The binder covers a surface of ThiS, a sulfur carrier protein from Actinomycetes, where nonpolar side chains on the strands lie between loops bearing prolines, charges and exposed backbone. Whenever we speak of a structure or a change in binding, we mean a computed prediction, not a measurement.

The target: MITLSVNGAPAELPDGTTVADLVAQRAAGHDRVAVARNGDVVPRSSWPATPLTSGDTVEVLAPTAGG

Our starting antibody Fv: VH: QVQLQESGPGLVKPSETLSLTCTVSGGSLLNEEISLGWIRQPPGKGLEWIGSIDYSGSTYYNPSLKSRVTISVDTSKNQFSLKMNSMTAADTAVYYCARTINLWLPYIPRRYLNFIYYWGQGTLVTVSS VL: QSALTQPPSVSGAPGQRVAISCTGSSANISARNLVHWYQQLPRTAPKLLIYGNNKRFSGVPDRFSGSQSGTSASLVITGLQPEDEADYFCQSYLSSLNYAVFGTGTKVTVL

Predicted structure:
């Protein structure tokens, strides 16, 4: 398990969880979201190849449901 | 963490060109969901958007400033720059660089979610003889 | 310069509720043209407070809330604190012009 912050709240996720996995969990139903990891924007094209690690601070920016 | 830092002269003579550089540290300069911008604030007044540059290299400028403004990037130094010609006393302001979320939304006509995620610290530029 | 209209100032006592309006044309504010809010503490750069009408940025206290209806948006501070004394700016984005539009700014004074 890794321990990180998502949108200012503590979270525990399996080892090897990617940004793509987190978005699927946290932003289901949103067509377009932005993700910042440790203050840097991770573009959608990089999500599947970007692993999360313990101590990460992640913002999932989902301004409207369904886009 | 990502930080933005403006650098350049604090004093510019009337009619001369302002040249400012913003250095991005702790993260990438650009990607397809980021644009980079400049905003200014005259002392005691509000915010004025100057312009932006996106991942494709396209630039967009405030129409009232467009004829005198150039924004460019230097990816090798992780920097982007503002040049503003023909400075006058009315251009005295704090100049901020900005790192902006620029997310395409699937509407017709196309819309963008665009807001400033990170601001630089600001640098005062005074135009005086 | 086209700008979003905000009241120049609002004030309230500690613990009170204040509201800041942000008004534009239908080109500036609409259901598909969202409003964002920035807080500028004295002698500092602005920082993101609210994005997408009503989403608090990480670390922003829940006494801050935003809403949008028609061509207007509102920022509400409940339980006003002395540290909330700052300038507040709304912002929208004109996608057809690729142009960020700021509000005129509101000074919040805590009495």
């Amino acid at each position: 398990m890794i321990t990180l912050s998502v949108n200012g709240a503590p979270a525990e996720l399996p080892d090897g969880t990617t940004v793509a996995d987190l978005v699927a969990q946290r932003a289901a139903g949103h067509d377009r979201v932005a993700v910042a990891r440790n203050g840097d924007v991770v573009p959608r094209s990089s999500w599947p190849a970007t692993p999360l690690t313990s101590g990460d601070t992640v913002e999932v920016l989902a301004p409207t449901a369904g886009g | 963490q990502v930080q933005l830092q403006e650098s350049g002269p604090g004093l510019v003579k009337p009619s001369e060109t302002l040249s400012l550089t913003c250095t991005v540290s702790g993260g990438s300069l650009l990607n397809e969901e980021i644009s980079l911008g400049w905003i200014r604030q005259p002392p005691g007044k509000g915010l004025e958007w100057i312009g932006s540059i996106d991942y494709s290299g396209s630039t967009y400028y405030n129409p009232s400033l467009k004829s005198r403004v150039t924004i460019s990037v230097d990816t090798s130094k992780n920097q982007f720059s503002l040049k503003m010609n023909s400075m006058t006393a009315a251009d005295t302001a704090v100049y901020y660089c900005a790192r902006t979320i620029n997310l395409w939304l699937p509407y017709i006509p196309r819309r963008y979610l665009n807001f400033i995620y990170y601001w630089g610290q600001g640098t005062l530029v005074t135009v005086s003889s | 310069q086209s700008a979003l209209t905000q009241p120049p100032s609002v004030s309230g006592a500690p613990g009170q509720r204040v509201a800041i309006s942000c008004t534009g044309s239908s080109a500036n504010i609409s259901a598909r043209n969202l409003v964002h809010w920035y807080q500028q503490l004295p002698r500092t750069a602005p920082k993101l407070l609210i994005y997408g009408n009503n989403k608090r940025f990480s670390g922003v206290p829940d006494r801050f809330s935003g809403s949008q209806s028609g061509t207007s948006a509102s920022l509400v501070i409940t339980g006003l604190q002395p540290e909330d004394e700052a300038d507040y700016f709304c912002q929208s984005y004109l996608s057809s012009l690729n142009y960020a539009v700021f509000g005129t700014g509101t000074k919040v004074t805590v009495l």

HC and LC mark the binder's heavy and light chains, each numbered sequentially; residues they contact belong to ThiS. Each round mutates the parent, the best design so far.

Problem: If we build a variant with serine in place of HC Asn31 and histidine in place of HC Arg99, does it outbind the parent?

Solution: Probably not; it is predicted to fall short. In the parent, HC Asn31 in CDR-H1 hydrogen-bonds to the Val41 backbone and rests against Pro43, while HC Arg99 in CDR-H3 forms a salt bridge with Asp40. The variant cannot be placed reliably, but both shorter replacements may struggle to reach those partners.

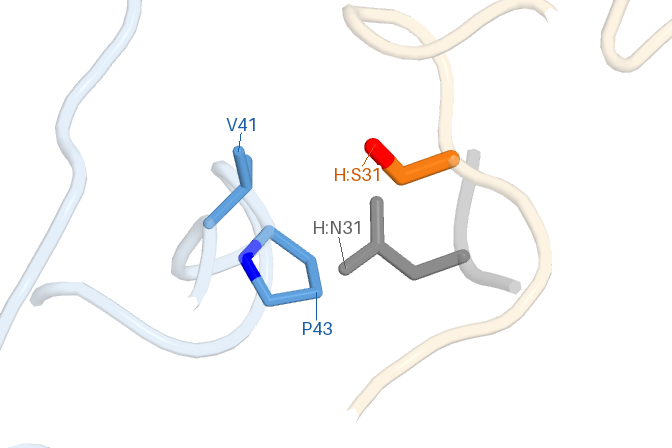
Serine (orange) in place of HC Asn31 (gray), with target Val41 and Pro43 (blue). Dashes in these pictures mark polar contacts in a single prediction; only those that persist from model to model count as bonds in the text.

Problem: Do proline in place of HC Ser28, arginine in place of HC Asn31 and phenylalanine in place of HC Leu103 weaken the interaction?

Solution: Yes, severely, the prediction says, leaving no trustworthy arrangement. HC Ser28 normally hydrogen-bonds to Asp40 through both backbone and side chain, and proline has neither an amide hydrogen nor a hydroxyl. The other replacements may crowd their sites, at Val41 and Pro43 for arginine and at Arg32 and Val33 for phenylalanine.

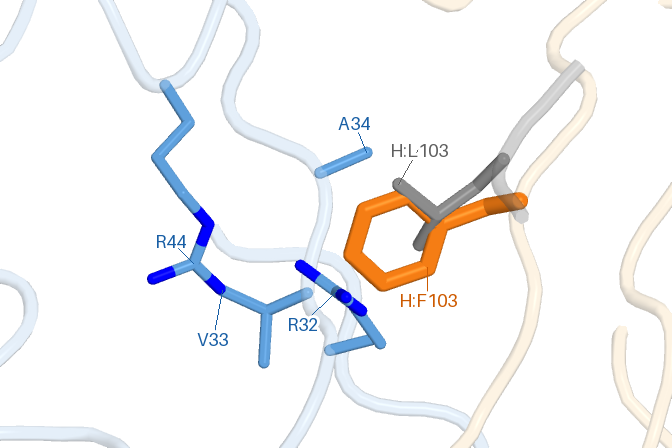
Phenylalanine in place of HC Leu103, overlaid on the parent complex near target Arg32 and Val33.

Problem: Do valine in place of HC Ile101 and isoleucine in place of LC Phe57 make the binder stickier?

Solution: Yes, stickier by prediction, and both carry forward. Valine only grazes Ala34, Val41 and Leu61, where its predecessor packs, and LC Ile57 in CDR-L2 eases off Glu59. Elsewhere, HC Glu33 gains a salt bridge with Arg44 and HC Phe115 meets Leu61. Perhaps the smaller side chains let neighbours settle better.

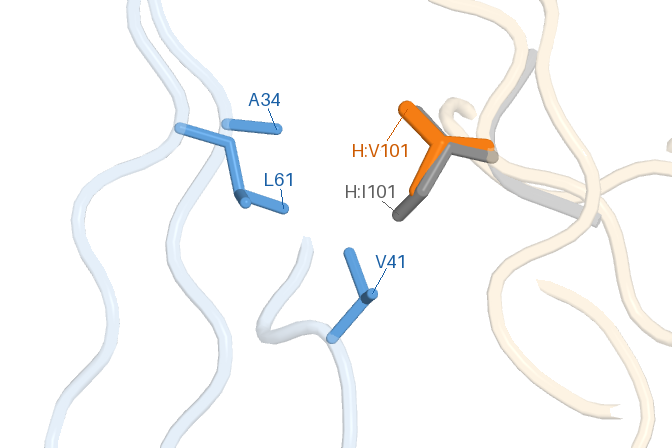
Valine in place of HC Ile101, with target Ala34, Val41 and Leu61.

Problem: Where does binding stand with isoleucine in place of HC Val101, methionine in place of HC Phe115 and phenylalanine in place of LC Ser58?

Solution: Behind the parent, as modelled. Isoleucine reaches Val41, but methionine gives up the contact with Leu61. The new LC ring lies against Asn7 and Gly8, sacrificing serine's side-chain hydrogen bonds to Glu59 and the Gly8 backbone. Either loss could contribute.

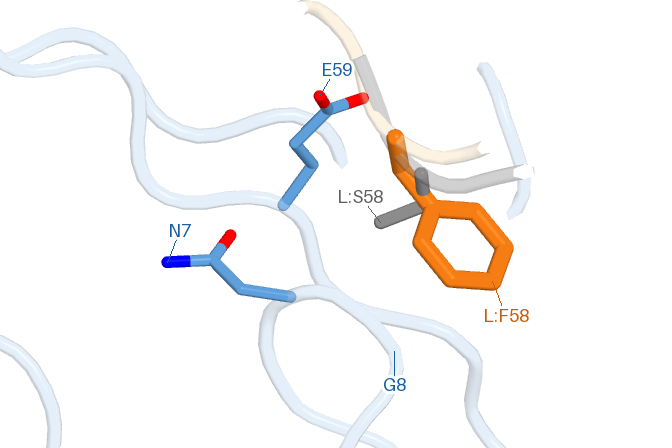
Phenylalanine in place of LC Ser58, with target Asn7, Gly8 and Glu59.

Problem: Suppose we put phenylalanine in place of both LC Tyr51 and LC Ser58. Does that beat the parent?

Solution: Probably not; computed binding is weaker. At framework position 51, the ring keeps Leu61 and trades a hydrogen bond to the Ala62 backbone for packing against Ala62 and Pro63. LC position 58 again loses its hydroxyl's bonds, which makes it the common suspect, though it is not tested alone.

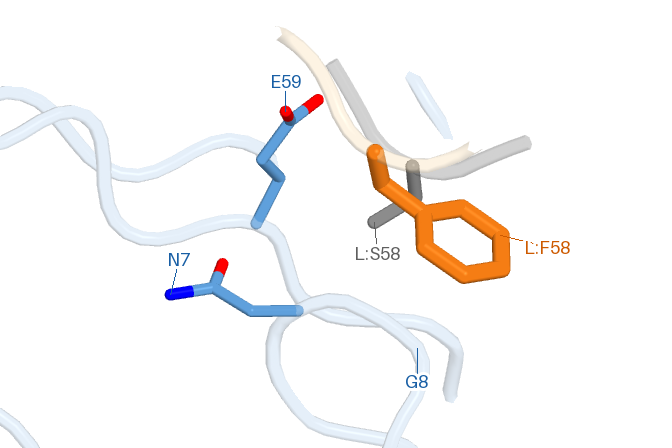
Target Asn7, Gly8 and Glu59 around phenylalanine in place of LC Ser58.

Problem: Is the interaction weakened by tyrosine in place of HC Arg99 and glutamate in place of both LC Tyr51 and LC Gly52?

Solution: Yes, predicted binding drops sharply, with no dependable structure to inspect. Tyrosine cannot replace arginine's salt bridge to Asp40. The glutamates bring two charges to where the parent covers Leu61, bonds to Ala62 and skims Thr64, and burying them there would probably be costly.

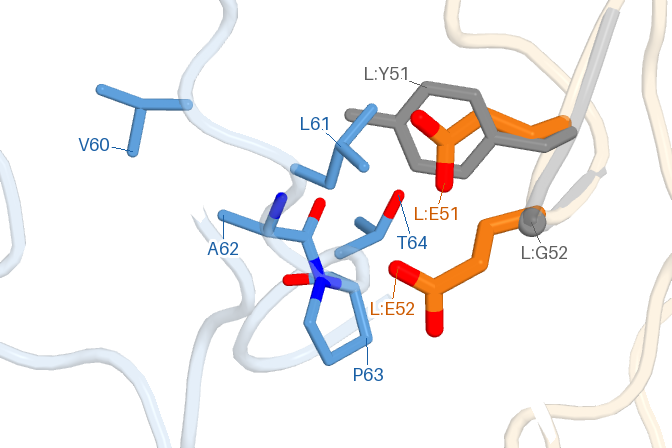
Glutamate in place of LC Tyr51 and LC Gly52, overlaid on the parent complex near target Val60 through Thr64.

Problem: Is the binder stickier with isoleucine in place of HC Val101 and glutamate in place of HC Pro106?

Solution: No, we expect it to be about equally sticky, so the parent stays. Isoleucine adds packing against Val41, and HC Leu103 trades Arg32 for Leu61 and Pro63. However, glutamate only brushes Asp31, where proline nestles, and the salt bridge from HC Glu33 to Arg44 disappears. Gains and losses seem to cancel.

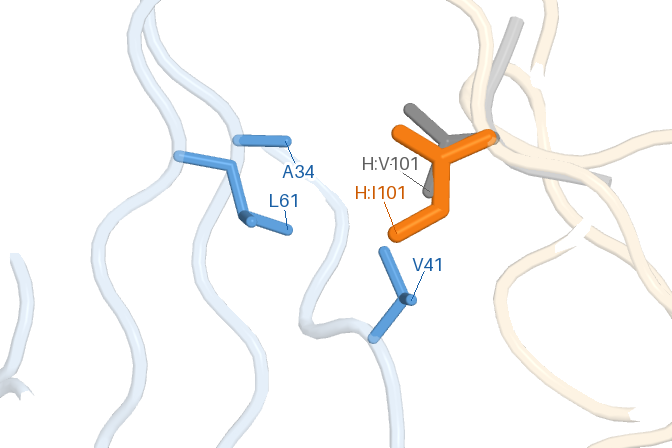
Isoleucine in place of HC Val101, with target Ala34, Val41 and Leu61.

Problem: Where do glutamine in place of HC Tyr117 and tryptophan in place of LC Tyr51 leave us?

Solution: Far behind the parent in predicted binding. The HC tyrosine covers Ala36, while the LC tyrosine covers Leu61 and bonds to Ala62. The new contacts are uncertain, but glutamine may offer too little nonpolar surface, or tryptophan too much bulk.

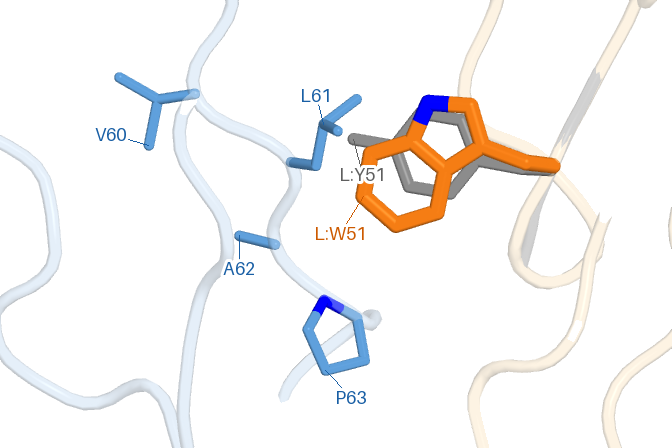
Tryptophan in place of LC Tyr51, overlaid on the parent complex near target Val60 through Pro63.

Problem: Would a variant with tryptophan in place of HC Glu32, phenylalanine in place of HC Val101 and asparagine in place of LC Arg56 outdo the parent?

Solution: Probably not; it is computed to fall far short, with no convincing fit. HC Glu32 sits against Pro43 and hydrogen-bonds to Arg44 and Ser45, a network tryptophan is unlikely to reproduce. Phenylalanine may overfill the space by Ala34 and Val41, while asparagine removes a positive charge lying loosely beside Glu59.

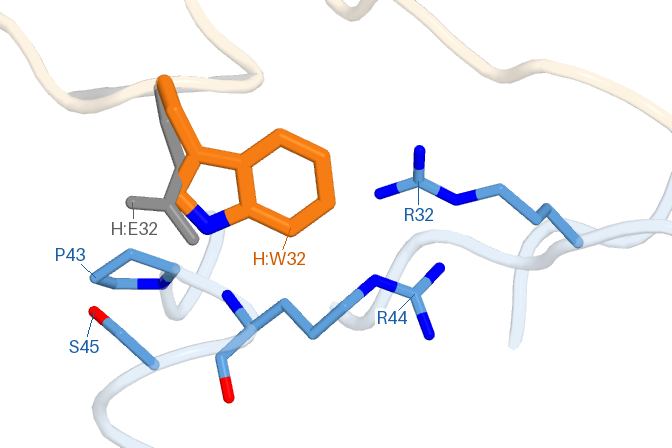
Tryptophan in place of HC Glu32, overlaid on the parent complex near target Pro43, Arg44 and Ser45.

Problem: Do phenylalanine in place of LC Leu34 and methionine in place of LC Tyr51 loosen the interaction?

Solution: Yes, the modelled interaction weakens. Phenylalanine in CDR-L1 firms up a glancing contact with Pro63, and methionine touches Leu61 and Pro63. Yet tyrosine's ring and its bond to Ala62 are gone, as is the salt bridge from HC Glu33 to Arg44. Extra packing apparently does not compensate.

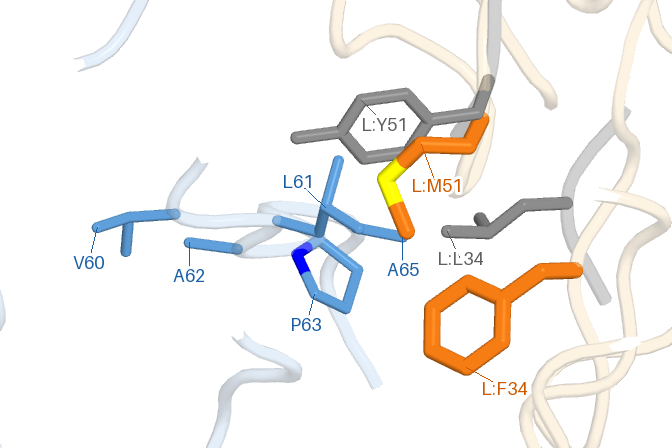
Methionine in place of LC Tyr51 and phenylalanine in place of LC Leu34, with target Leu61, Ala62 and Pro63.

Problem: Do isoleucine in place of HC Val101, glutamate in place of HC Pro106 and phenylalanine in place of LC Tyr51 give a stickier binder?

Solution: Yes, it is predicted to be stickier, and it becomes the parent. Isoleucine presses against Ala34 and Val41, while glutamate lets go of Asp31. LC Phe51 keeps Leu61 and packs against Ala62 instead of hydrogen-bonding to it. Since the HC pair alone comes out even, phenylalanine makes the difference in this background, perhaps by presenting a wholly nonpolar ring.

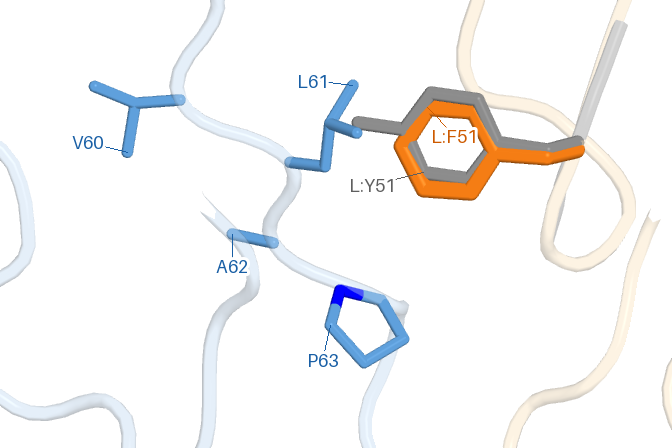
Phenylalanine in place of LC Tyr51, with target Val60 through Pro63.

Problem: How does binding compare with phenylalanine in place of both HC Glu33 and HC Leu113, plus arginine in place of LC Ser58?

Solution: It trails far behind in the prediction, and the geometry is unresolved. In the parent, HC Glu33 hydrogen-bonds to the Arg44 backbone, which a phenylalanine side chain cannot do. HC Leu113 leans on Pro63 and LC Ser58 bonds to Glu59; larger residues may disturb both.

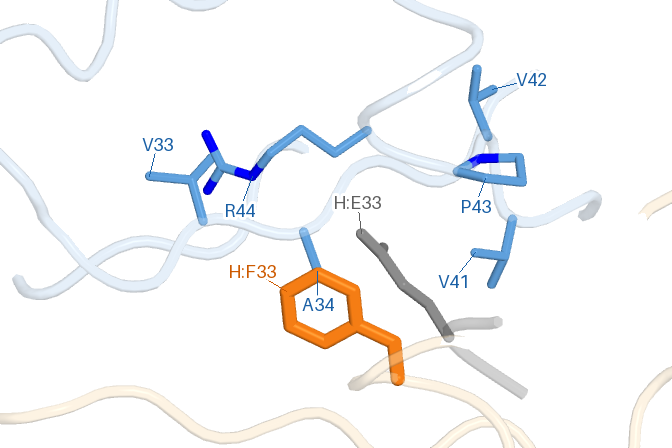
Phenylalanine in place of HC Glu33, with target Val41, Pro43 and Arg44.

Problem: With methionine in place of HC Phe115 and serine in place of HC Tyr118, would the design beat its parent?

Solution: Most likely, yes; predicted binding improves, and we keep both mutations. Methionine now settles onto Leu61, which this parent's phenylalanine scarcely reaches, while serine gives up tyrosine's contacts with Gly39. Elsewhere in CDR-H3, HC Leu105 gains Pro63 and the HC Glu106 backbone bonds to Asp31, despite their like charges. Methionine misses Leu61 in round four, so its fit seems to depend on its surroundings.

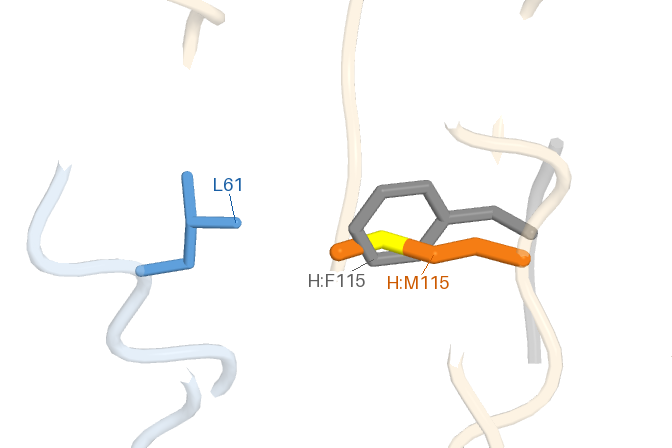
Methionine in place of HC Phe115, with target Leu61.

Problem: Do aspartate in place of HC Asn31 and alanine in place of LC Gly52 weaken the interaction?

Solution: Yes, greatly, as computed, and no reliable complex emerges. Aspartate lacks asparagine's hydrogen-bond donor, so it may lose the Val41 backbone, and nearby Asp40 may repel it. Alanine adds a methyl group where glycine just skims Pro63, possibly straining CDR-L2.

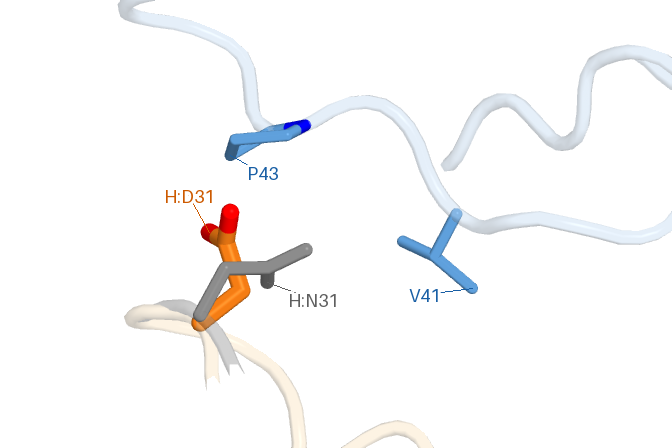
Aspartate in place of HC Asn31, overlaid on the parent complex near target Val41 and Pro43.

Problem: Does the binder grow stickier with methionine in place of HC Asn31 and threonine in place of LC Lys55?

Solution: No, it is predicted to be much less sticky. Methionine keeps Pro43 but loses the Val41 hydrogen bond, and HC Ser28 loses one to Asp40. Threonine trades lysine's packing against Pro63 and Thr64 for a bond to the Thr64 backbone, apparently too little to compensate.

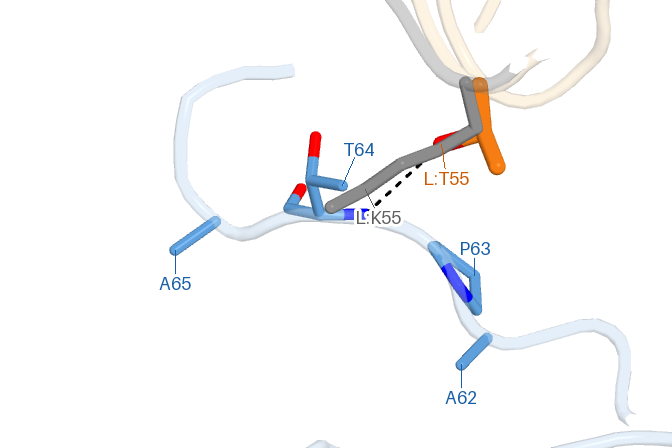
Threonine in place of LC Lys55, with target Ala62 through Ala65.

The best design comes from round thirteen and is predicted to bind far better than the start. It carries HC Glu106, Met115 and Ser118 and LC Phe51 and Ile57, with HC Ile101 restored.

Its sequence: VH: QVQLQESGPGLVKPSETLSLTCTVSGGSLLNEEISLGWIRQPPGKGLEWIGSIDYSGSTYYNPSLKSRVTISVDTSKNQFSLKMNSMTAADTAVYYCARTINLWLEYIPRRYLNMIYSWGQGTLVTVSS VL: QSALTQPPSVSGAPGQRVAISCTGSSANISARNLVHWYQQLPRTAPKLLIFGNNKRISGVPDRFSGSQSGTSASLVITGLQPEDEADYFCQSYLSSLNYAVFGTGTKVTVL

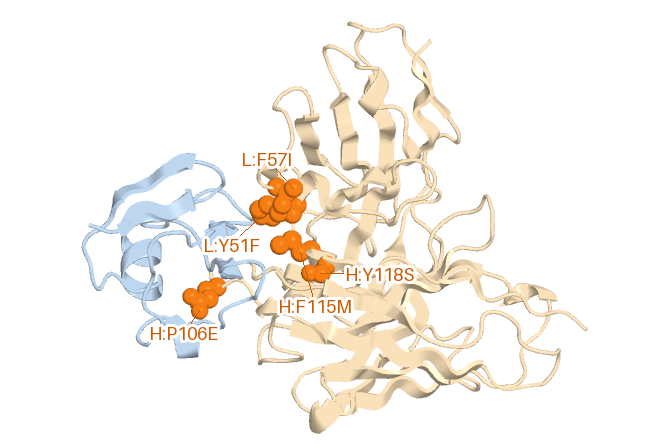
The final complex, with ThiS pale blue, the binder pale orange and side chains that differ from the start as orange spheres.

So what does ThiS want? Along its Asp40 to Ser45 loop, the predictions favor precise polar partners: HC Ser28 and Arg99 for Asp40, HC Asn31 for the Val41 backbone, and HC Glu32 and Glu33 for Ser45 and Arg44. Target Glu59 likewise seems suited to the small hydroxyl of LC Ser58. Every variant replacing one of these fares worse, although always alongside other mutations.

Over the target's Ala34, Ala36, Val41, Leu61 and Pro63, the predictions favor fitted nonpolar surfaces: isoleucine or valine at HC 101, leucines at HC 103 and 113, tyrosine at HC 117, phenylalanine at LC 51, and methionine at HC 115 when paired with serine at HC 118. They argue against bulkier rings on this patch, acids beside Leu61, and trading the heavy chain's CDR-H1 hydrogen bonds for hydrophobic bulk.